Biochemist: Which surface does this antibody Fv cover on its target, the bacterial small ribosomal subunit protein uS9?

The target sequence is: MYLNKDKKARRYFEGVGRRKTAIARVRLLTIKPFEGDEGKITVNDKFYKQYFPTGDMQQIAEAALRKLKSLNRFEVVARISGGGIHAQAEALRHGLARALVIFNLDFRKKLKKAGYLKRDPRAKERRKYGLKKARKSPQWAKR

The starting Fv is: VH: QVQLVQSGAEVKKPGASVKVSCKAFGYTFTDYGIHWVRQAPGQGLEWVGWIRTDSGDTNYAQKFQGRVTMTRDTSISTAYMELSRLRSDDTAVYYCARDNPKLNAFSIWGQGTMVTVSS VL: DIQMTQSPSSVSASVGDRVTIACRASESIFNQLNWYQQRPGKAPQLLIYAASTLQSGVPSRFSGSGSGTDFTLTINSLQPEDFATYYCQQELGGDITFGGGTKLEIK

In silico complex, binder last:
């Protein structure tokens, strides 16, 4: 189980990902590089390997970071709802890819070529919800 | 006319404390964090720490842990940095700077406050 | 800690010259590098953020490039008002560090 162990002021970048009915709000934070072969990824207050039980879904959760050779450079905190567990992993990948592009626009080309920025083609309707509501986060991602 | 206005110069003896203020104008104070950066005479810029003005949460450079306290008073749109147990090598100009979360950079700076520590 | 190394520590150049200032990070900081200009006796001012994006109001003769560990600031047609000290800065991981500065003197 992973929770924030450190209550320091921290910047984050947020992306929203979708797959079928799954929605993932993904917050990306930069960290000092660490040793190891696991991401520092928390999903609904649980370590991602506890939340996603199969290696397949765990690889989906890691995919964007591994594509950028940056698994050890970020902390990821996600809130996911809706859909099945596999769709949730794909929603996480989509949201994480979008947050990474907000963090560094140079990542867009590689992530798009990998297919991680692809929108859900089964999107039932056009959301009336304006895609571009600025987040009302206080100090981190504003305007 | 967004600006940060700092308190005036200070002269202190070694071992004392100093508290520098930074008053914000022209924007909603709690929407942006405040960083503190110092510059010794003839030297480069050194980050001291920052405070989120909405929550009061802080993060200090390791060099200053235990000697610096950053606070804010949202009712008067003012941030403070207090540095204790002053040494002669704390002599510097202390700047406050507004965090710009869109840019991840310090877009607005105060005019600086000279703090001189001498016996 | 991520160390930021600037070079040269000072440079003299003439009006109209192209000047390039380098900044190297001890480990990859992606594109998370900012450049500040500090004129004598003044507070620093943001010049470039995200390695290459000009802050509003900054003349187009300024440009930034690089990613990872190696970054440059370029002034393509040096003007008298560009006499200043330039600092790079990184903010990865919440620990903020500045380069040592490059003093640009106009001949």
């Amino acid at each position: 189980m992973y929770l924030n162990k450190d209550k320091k002021a921290r910047r984050y970048f947020e992306g929203v990902g979708r797959r079928k009915t799954a929605i993932a709000r993904v917050r990306l934070l930069t960290i000092k590089p660490f040793e190891g072969d696991e991401g520092k990824i928390t999903v609904n207050d649980k370590f991602y390997k506890q939340y996603f039980p199969t290696g397949d879904m765990q690889q989906i959760a890691e995919a964007a970071l591994r594509k950028l050779k940056s698994l050890n450079r970020f902390e990821v905190v996600a809130r996911i709802s809706g859909g099945g567990i596999h769709a949730q992993a794909e929603a996480l990948r989509h949201g994480l890819a979008r947050a990474l592009v907000i963090f560094n626009l140079d990542f867009r080309k590689k992530l798009k070529k990998a297919g991680y920025l692809k929108r859900d083609p089964r999107a039932k309707e056009r959301r009336k919800y304006g895609l571009k509501k600025a987040r009302k986060s206080p100090q981190w991602a504003k305007r | 006319q967004v600006q940060l206005v700092q308190s005036g110069a200070e002269v202190k003896k070694p071992g004392a404390s100093v508290k520098v203020s930074c008053k914000a104008f022209g924007y909603t104070f709690t929407d942006y964090g405040i960083h503190w950066v110092r510059q010794a005479p003839g030297q480069g810029l050194e980050w001291v720490g920052w405070i989120r003005t909405d929550s009061g949460d802080t993060n200090y450079a390791q060099k200053f842990q235990g000697r610096v306290t950053m606070t804010r008073d949202t009712s008067i749109s003012t941030a403070y940095m207090e540095l204790s147990r002053l040494r002669s090598d704390d002599t510097a100009v202390y700047y406050c700077a507004r965090d710009n979360p869109k840019l991840n950079a310090f877009s607005i700076w105060g005019q600086g406050t000279m703090v001189t520590v001498s016996s | 800690d991520i160390q930021m190394t600037q070079s040269p520590s000072s440079v003299s150049a003439s009006v109209g010259d192209r000047v390039t200032i380098a900044c190297r990070a001890s480990e990859s900081i992606f594109n998370q590098l900012n450049w500040y200009q500090q004129r004598p006796g003044k507070a620093p001012q943001l010049l470039i953020y995200a390695a290459s994006t000009l802050q509003s109001g900054v003349p187009s003769r300024f440009s930034g490039s690089g990613s990872g560990t190696d970054f440059t600031l370029t002034i393509n047609s040096l003007q008298p008002e560009d006499f200043a000290t330039y600092y790079c800065q990184q903010e990865l991981g919440g620990d903020i560090t500045f380069g040592g500065g490059t003093k640009l003197e106009i001949k």

Structural biologist: It covers a patch of loops, strands and helix, where basic R11, K32 and R73 lie alongside aromatic F13, F74, F103 and F107. VH sits over target A9 and R11 and reaches Q139 and K142, while VL covers target T30, R73 and F103. Numbering is sequential along each chain. All structures and changes in binding here come from computation, with nothing measured.

Biochemist: With that as the baseline, what does VL E91M+G93L do?

Structural biologist: It gives a better predicted binder, and both CDR-L3 edits carry forward. VL M91 gives up the glutamate's salt bridge and only grazes target R11. VL L93 puts a side chain against target T30, I31 and K32, and the backbone hydrogen bond to T30 passes from VL G93 to L92. The added packing plausibly outweighs the lost charge pair, though the edits are not separated.

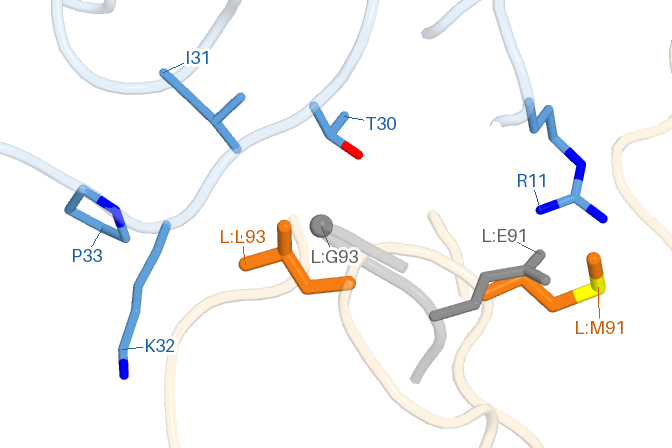
VL E91M+G93L beside target R11 and T30 to P33, with old side chains gray, new ones orange and target residues blue. Dashes in these pictures mark polar contacts in a single prediction; the description keeps to bonds found in a majority of the models.

Biochemist: How does VL F30L+L93V compare?

Structural biologist: It is a far poorer predicted binder, with no reliable placement on the target. In the baseline, VL F30 in CDR-L1 nestles among target R73, F74, F103 and F107, a good setting for an aromatic ring, and VL L93 covers target T30 to K32. Both replacements are smaller and may leave those surfaces underfilled.

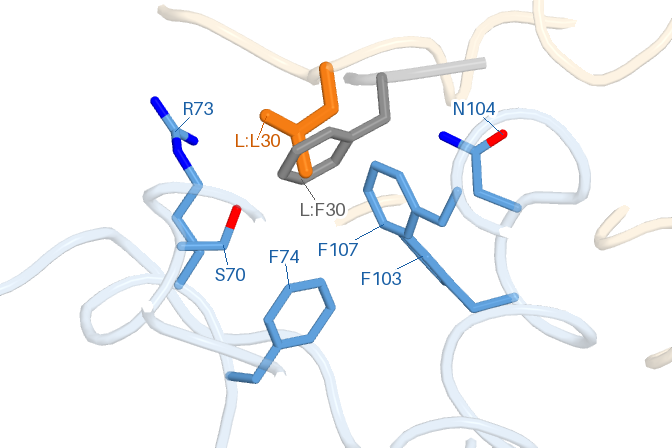
VL F30L with target R73, F74, F103 and F107.

Biochemist: What about VH N59Y+D99Q with VL E27V?

Structural biologist: This too is a much poorer predicted binder, and its pose is uncertain. In the baseline, VH N59 in CDR-H2 rests against target K8, VH D99 in CDR-H3 forms a salt bridge with target R11, and VL E27 just brushes target P33. Losing the charge opposite R11 is one possible cause.

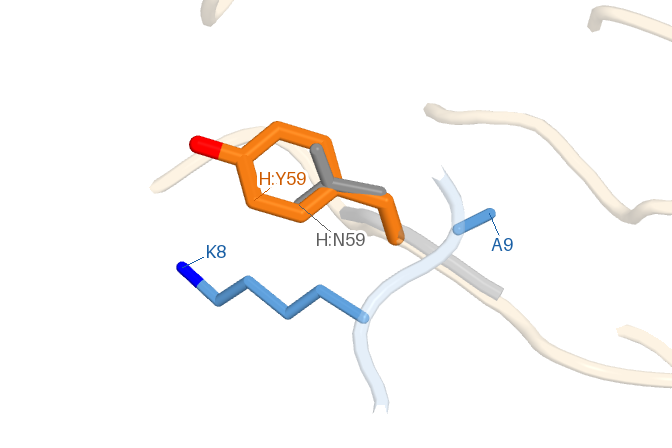
VH N59Y near target K8 and A9, with the variant laid onto the baseline pose.

Biochemist: And VH D99Q with VL L92N+L93Q?

Structural biologist: The result is a far poorer predicted binder, modelled in a different pose. VH Q99 hydrogen bonds to the backbone of target P53, VL N92 pairs with the backbone of target G55 and D56, and VL Q93 lies against D56. Replacing the acid and both leucines with amides probably removes charge and packing that favor the original site.

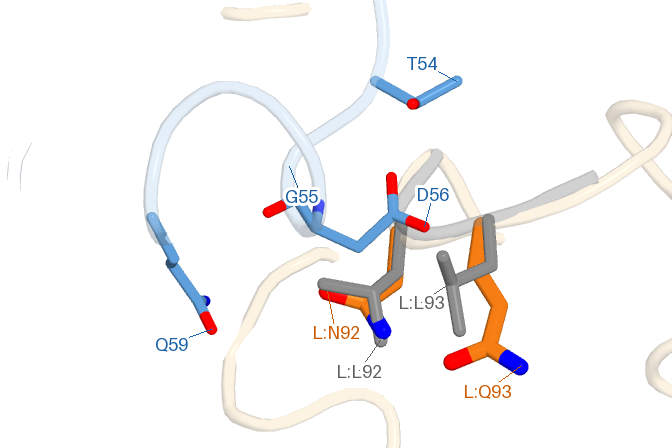
VL L92N+L93Q near target T54, G55, D56 and Q59, with the baseline binder laid onto the variant's pose.

Biochemist: What comes of VH N59Q+D99T with VL S28D?

Structural biologist: A much poorer predicted binder, which cannot be placed with confidence. An acid near target R73 might look attractive, but VL S28 bonds to that residue through its backbone. Meanwhile, threonine at VH 99 cannot keep the salt bridge to target R11, and the side chain beside target K8 lengthens. The individual effects are unresolved.

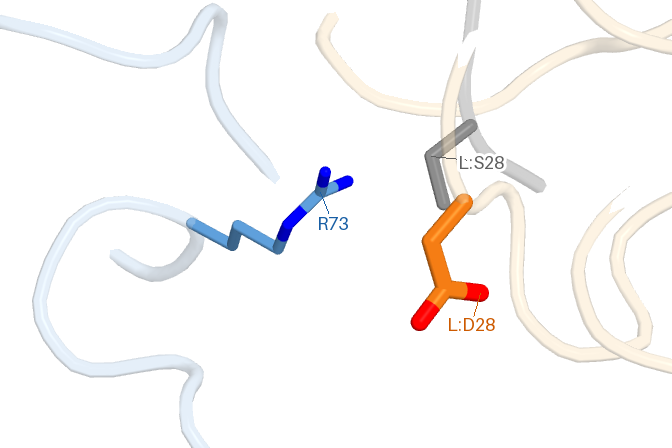
VL S28D beside target R73.

Biochemist: How does VH T58R+D99S with VL F30W fare?

Structural biologist: It is again a far poorer predicted binder without a dependable pose. VH T58 pairs backbone to backbone with target A9, so arginine there would bring positive charge toward an already basic loop. The acid at VH 99 also goes, and tryptophan may be too bulky for the niche that VL F30 occupies.

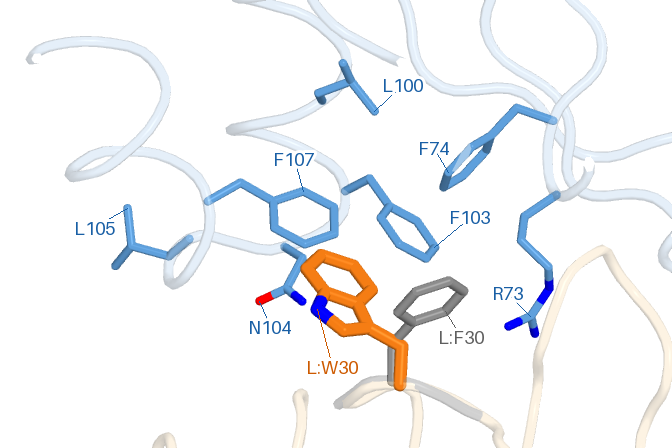
VL F30W among target R73, F74, F103 and F107, with the variant laid onto the baseline pose.

Biochemist: What if VH D99S comes with VL F30V+L92F?

Structural biologist: That step yields a poorer predicted binder, docked differently. VH S99 hydrogen bonds to target E35, VL F92 leans on target F47, and VL V30 only skims F47 and Q50. These positions have all left their old partners, so this says little about how phenylalanine at VL 92 suits the original site.

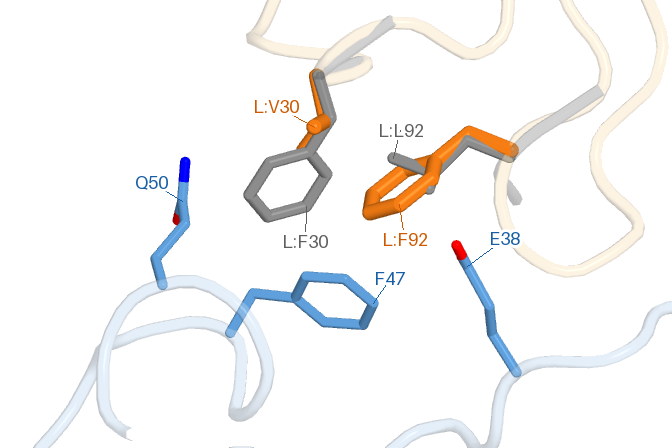
VL F30V+L92F near target E38, F47 and Q50, with the baseline binder laid onto the variant's pose.

Biochemist: And VH D57L+T58K+D99L?

Structural biologist: The variant is a far poorer predicted binder, and no trustworthy pose emerges. In the baseline, VH D57 and T58 meet target A9, and VH D99 meets R11. Removing two acids and adding a lysine probably suits this lysine- and arginine-rich loop badly. Every variant replacing VH D99 falls behind, but each carries other edits too.

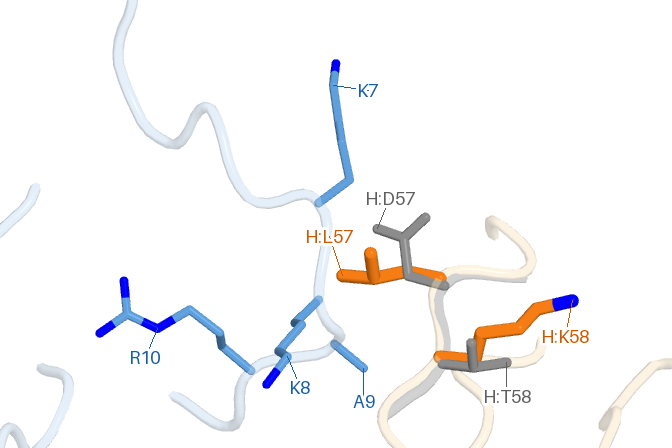
VH D57L+T58K beside target K7 to R10, with the variant laid onto the baseline pose.

Biochemist: What happens with VH D31Q and VL S28Q+L92Y?

Structural biologist: They make a better predicted binder, which becomes the baseline. VL Y92 keeps the leucine's backbone bond to target T30 and its packing against T30 and F103. It adds packing and hydrogen bonding to target R73, and bonds to the backbones of I31 and R73. A ring tipped with a hydroxyl suits such a partly polar surface, making it the likeliest contributor. VL Q28 keeps the backbone bond to target R73, and VH 31 has no persistent contact before or after. Elsewhere, VH H35 loses a hydrogen bond to target R11.

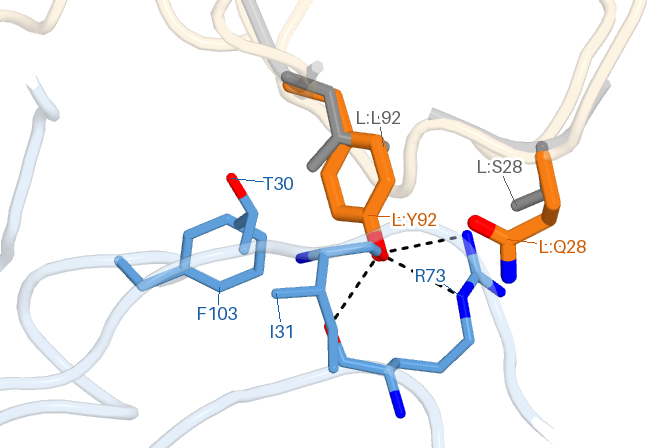
VL S28Q+L92Y with target T30, I31, R73 and F103.

Biochemist: Where does VL F30Y+Y92W land?

Structural biologist: It is a much poorer predicted binder. VL Y30 gains a hydrogen bond to target S70 but loses contact with F74. VL W92 reaches F74, yet lacks the tyrosine's hydrogen bonds to target I31 and R73. Being aromatic is apparently insufficient at one or both positions, where shape and hydroxyl placement may matter.

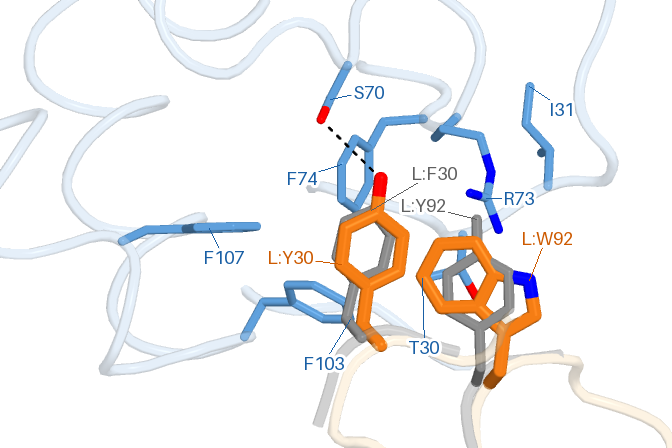
VL F30Y+Y92W with target T30, I31, S70, R73, F74, F103 and F107.

Biochemist: How about VH N59P with VL Y92Q?

Structural biologist: That pair produces a far poorer predicted binder whose placement is unresolved. Glutamine can hydrogen bond, but cannot reproduce the ring lying against target T30, R73 and F103. Proline replaces the residue touching target K8 and could distort the neighboring backbone pairing between VH T58 and target A9.

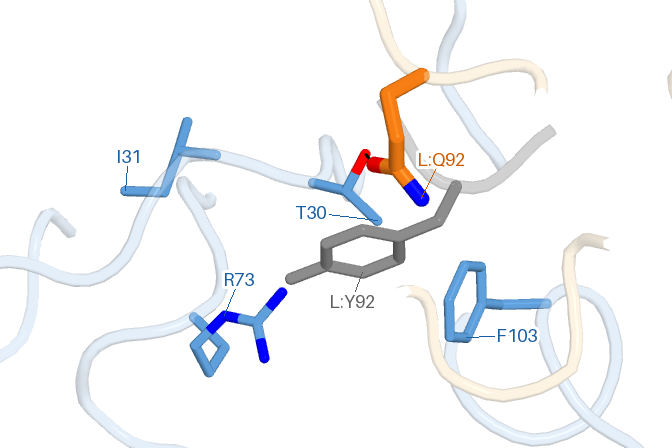
VL Y92Q with target T30, I31, R73 and F103.

Biochemist: What do VH R52H+T58Y and VL N31P do?

Structural biologist: They leave the Fv a poorer predicted binder. VH H52 loses the arginine's hydrogen bond to the target R10 backbone and hardly reaches A9. VL P31 still touches target N104 but no longer hydrogen bonds to it. Target R73 also loses its bond to VL Q28 and its packing with VL Y92. VH Y58 adds packing and a backbone bond to target K7, apparently too little to compensate.

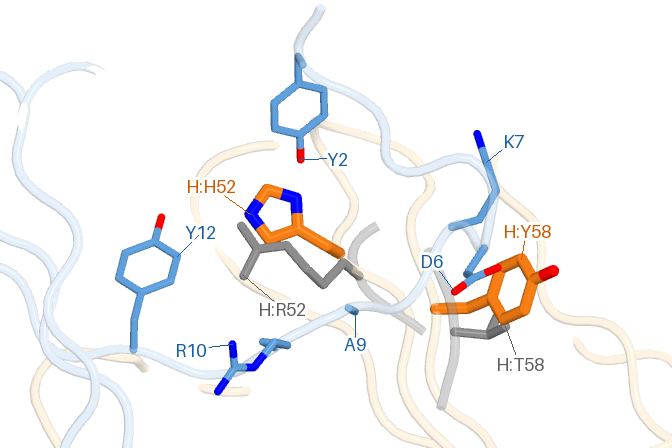
VH R52H+T58Y near target K7, A9, R10 and Y12.

Biochemist: And VH S107D with VL Q28S+G94D?

Structural biologist: This is a better predicted binder, and all three edits enter the baseline. Where VL G94 in CDR-L3 has no lasting contact, D94 lies against target R10, forms salt bridges with R10 and R11, and hydrogen bonds to the R11 backbone. VL L93 gains a backbone bond to R11 as well. An acid meeting adjacent arginines is the likeliest explanation, since VH 107 has no stable contact either way and the restored VL S28 keeps the same bond to target R73.

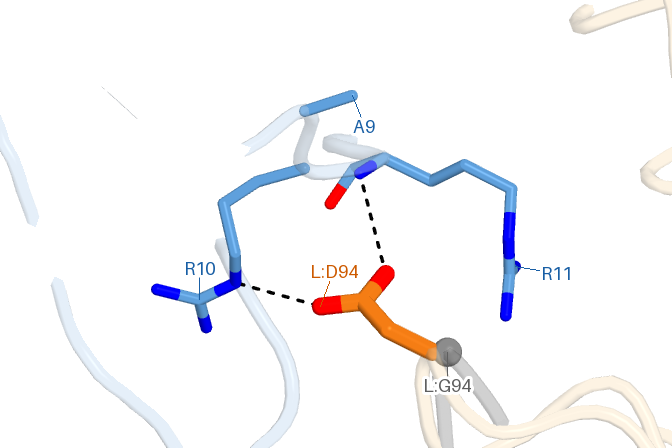
VL G94D beside target A9, R10 and R11.

Biochemist: What follows from VH G33A+P101Y with VL Y92V?

Structural biologist: A far poorer predicted binder. VL V92 holds on to target T30 but loses I31, R73 and F103, and VH R52 loses its bond to the target R10 backbone. VH Y101 in CDR-H3 merely grazes target F13, while VH 33 still makes no consistent contact. Valine seems too short for the tyrosine's role, though the VH edits may contribute.

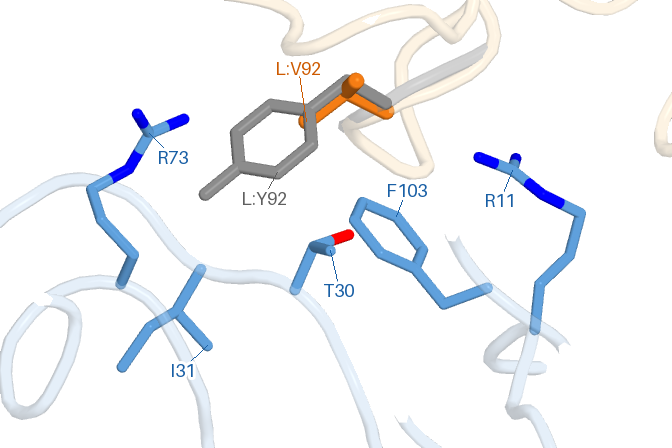
VL Y92V with target R11, T30, I31, R73 and F103.

Biochemist: How does VL M91F+Y92F+D94L do?

Structural biologist: It comes out a poorer predicted binder. VL F91 still rests on target R11, without the backbone bond. VL F92 keeps the ring's packing and adds target F74, but has no hydroxyl for I31 and R73. VL L94 gives up the salt bridges and scarcely meets target A9. VH W50 loses its packing on target R10 and R11, and VH R52 its bond to R10, although VH D99 regains a salt bridge to R11 that the baseline lacks. The lost polar contacts probably outweigh the gains.

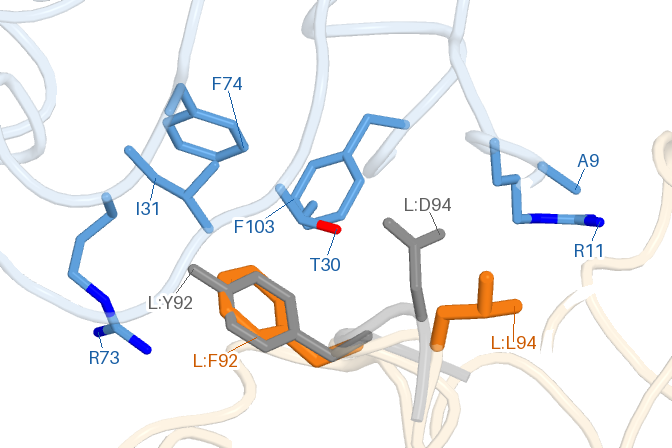
VL Y92F+D94L with target A9, R11, T30, I31, R73, F74 and F103.

Biochemist: Which design is best overall?

Structural biologist: The current baseline, carrying VH D31Q+S107D and VL E91M+L92Y+G93L+G94D. It is a far better predicted binder than the start, and its interface is modelled with confidence.

Its sequence is: VH: QVQLVQSGAEVKKPGASVKVSCKAFGYTFTQYGIHWVRQAPGQGLEWVGWIRTDSGDTNYAQKFQGRVTMTRDTSISTAYMELSRLRSDDTAVYYCARDNPKLNAFDIWGQGTMVTVSS VL: DIQMTQSPSSVSASVGDRVTIACRASESIFNQLNWYQQRPGKAPQLLIYAASTLQSGVPSRFSGSGSGTDFTLTINSLQPEDFATYYCQQMYLDDITFGGGTKLEIK

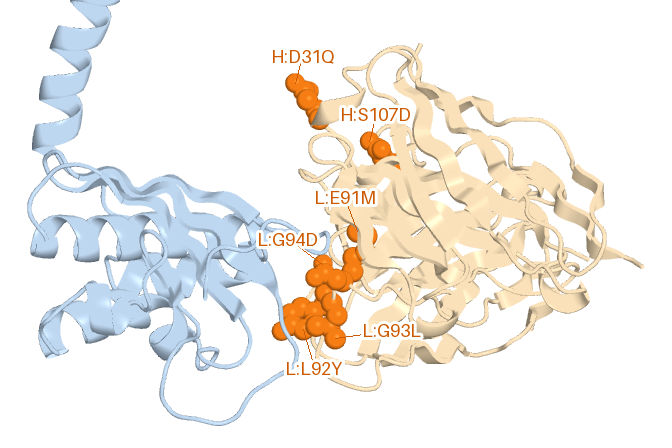
The whole final complex, with the target pale blue, the binder pale orange and side chains that differ from the start as orange spheres.

Biochemist: So what does this target want from a binder?

Structural biologist: The predictions favor a CDR-L3 that combines packing with well-placed polar groups: tyrosine at VL 92 for target T30, I31, R73 and F103, leucine at VL 93 over target I31 and K32, and aspartate at VL 94 facing target R10 and R11. VL 91 need not be acidic, as methionine is accommodated. In CDR-L1 they favor phenylalanine at VL 30 against the target's aromatic cluster, with VL N31 and Q32 supplying hydrogen bonds. VH W50, R52 and D57 to N59 hold the basic loop around target A9, and VH D99 is best kept, even though its salt bridge is absent from the final model.

They disfavor stripping acids or adding positive charge near that loop, resizing VL F30, replacing VL Y92, and putting proline at contact positions. Because the edits come in groups, each of these preferences remains an inference.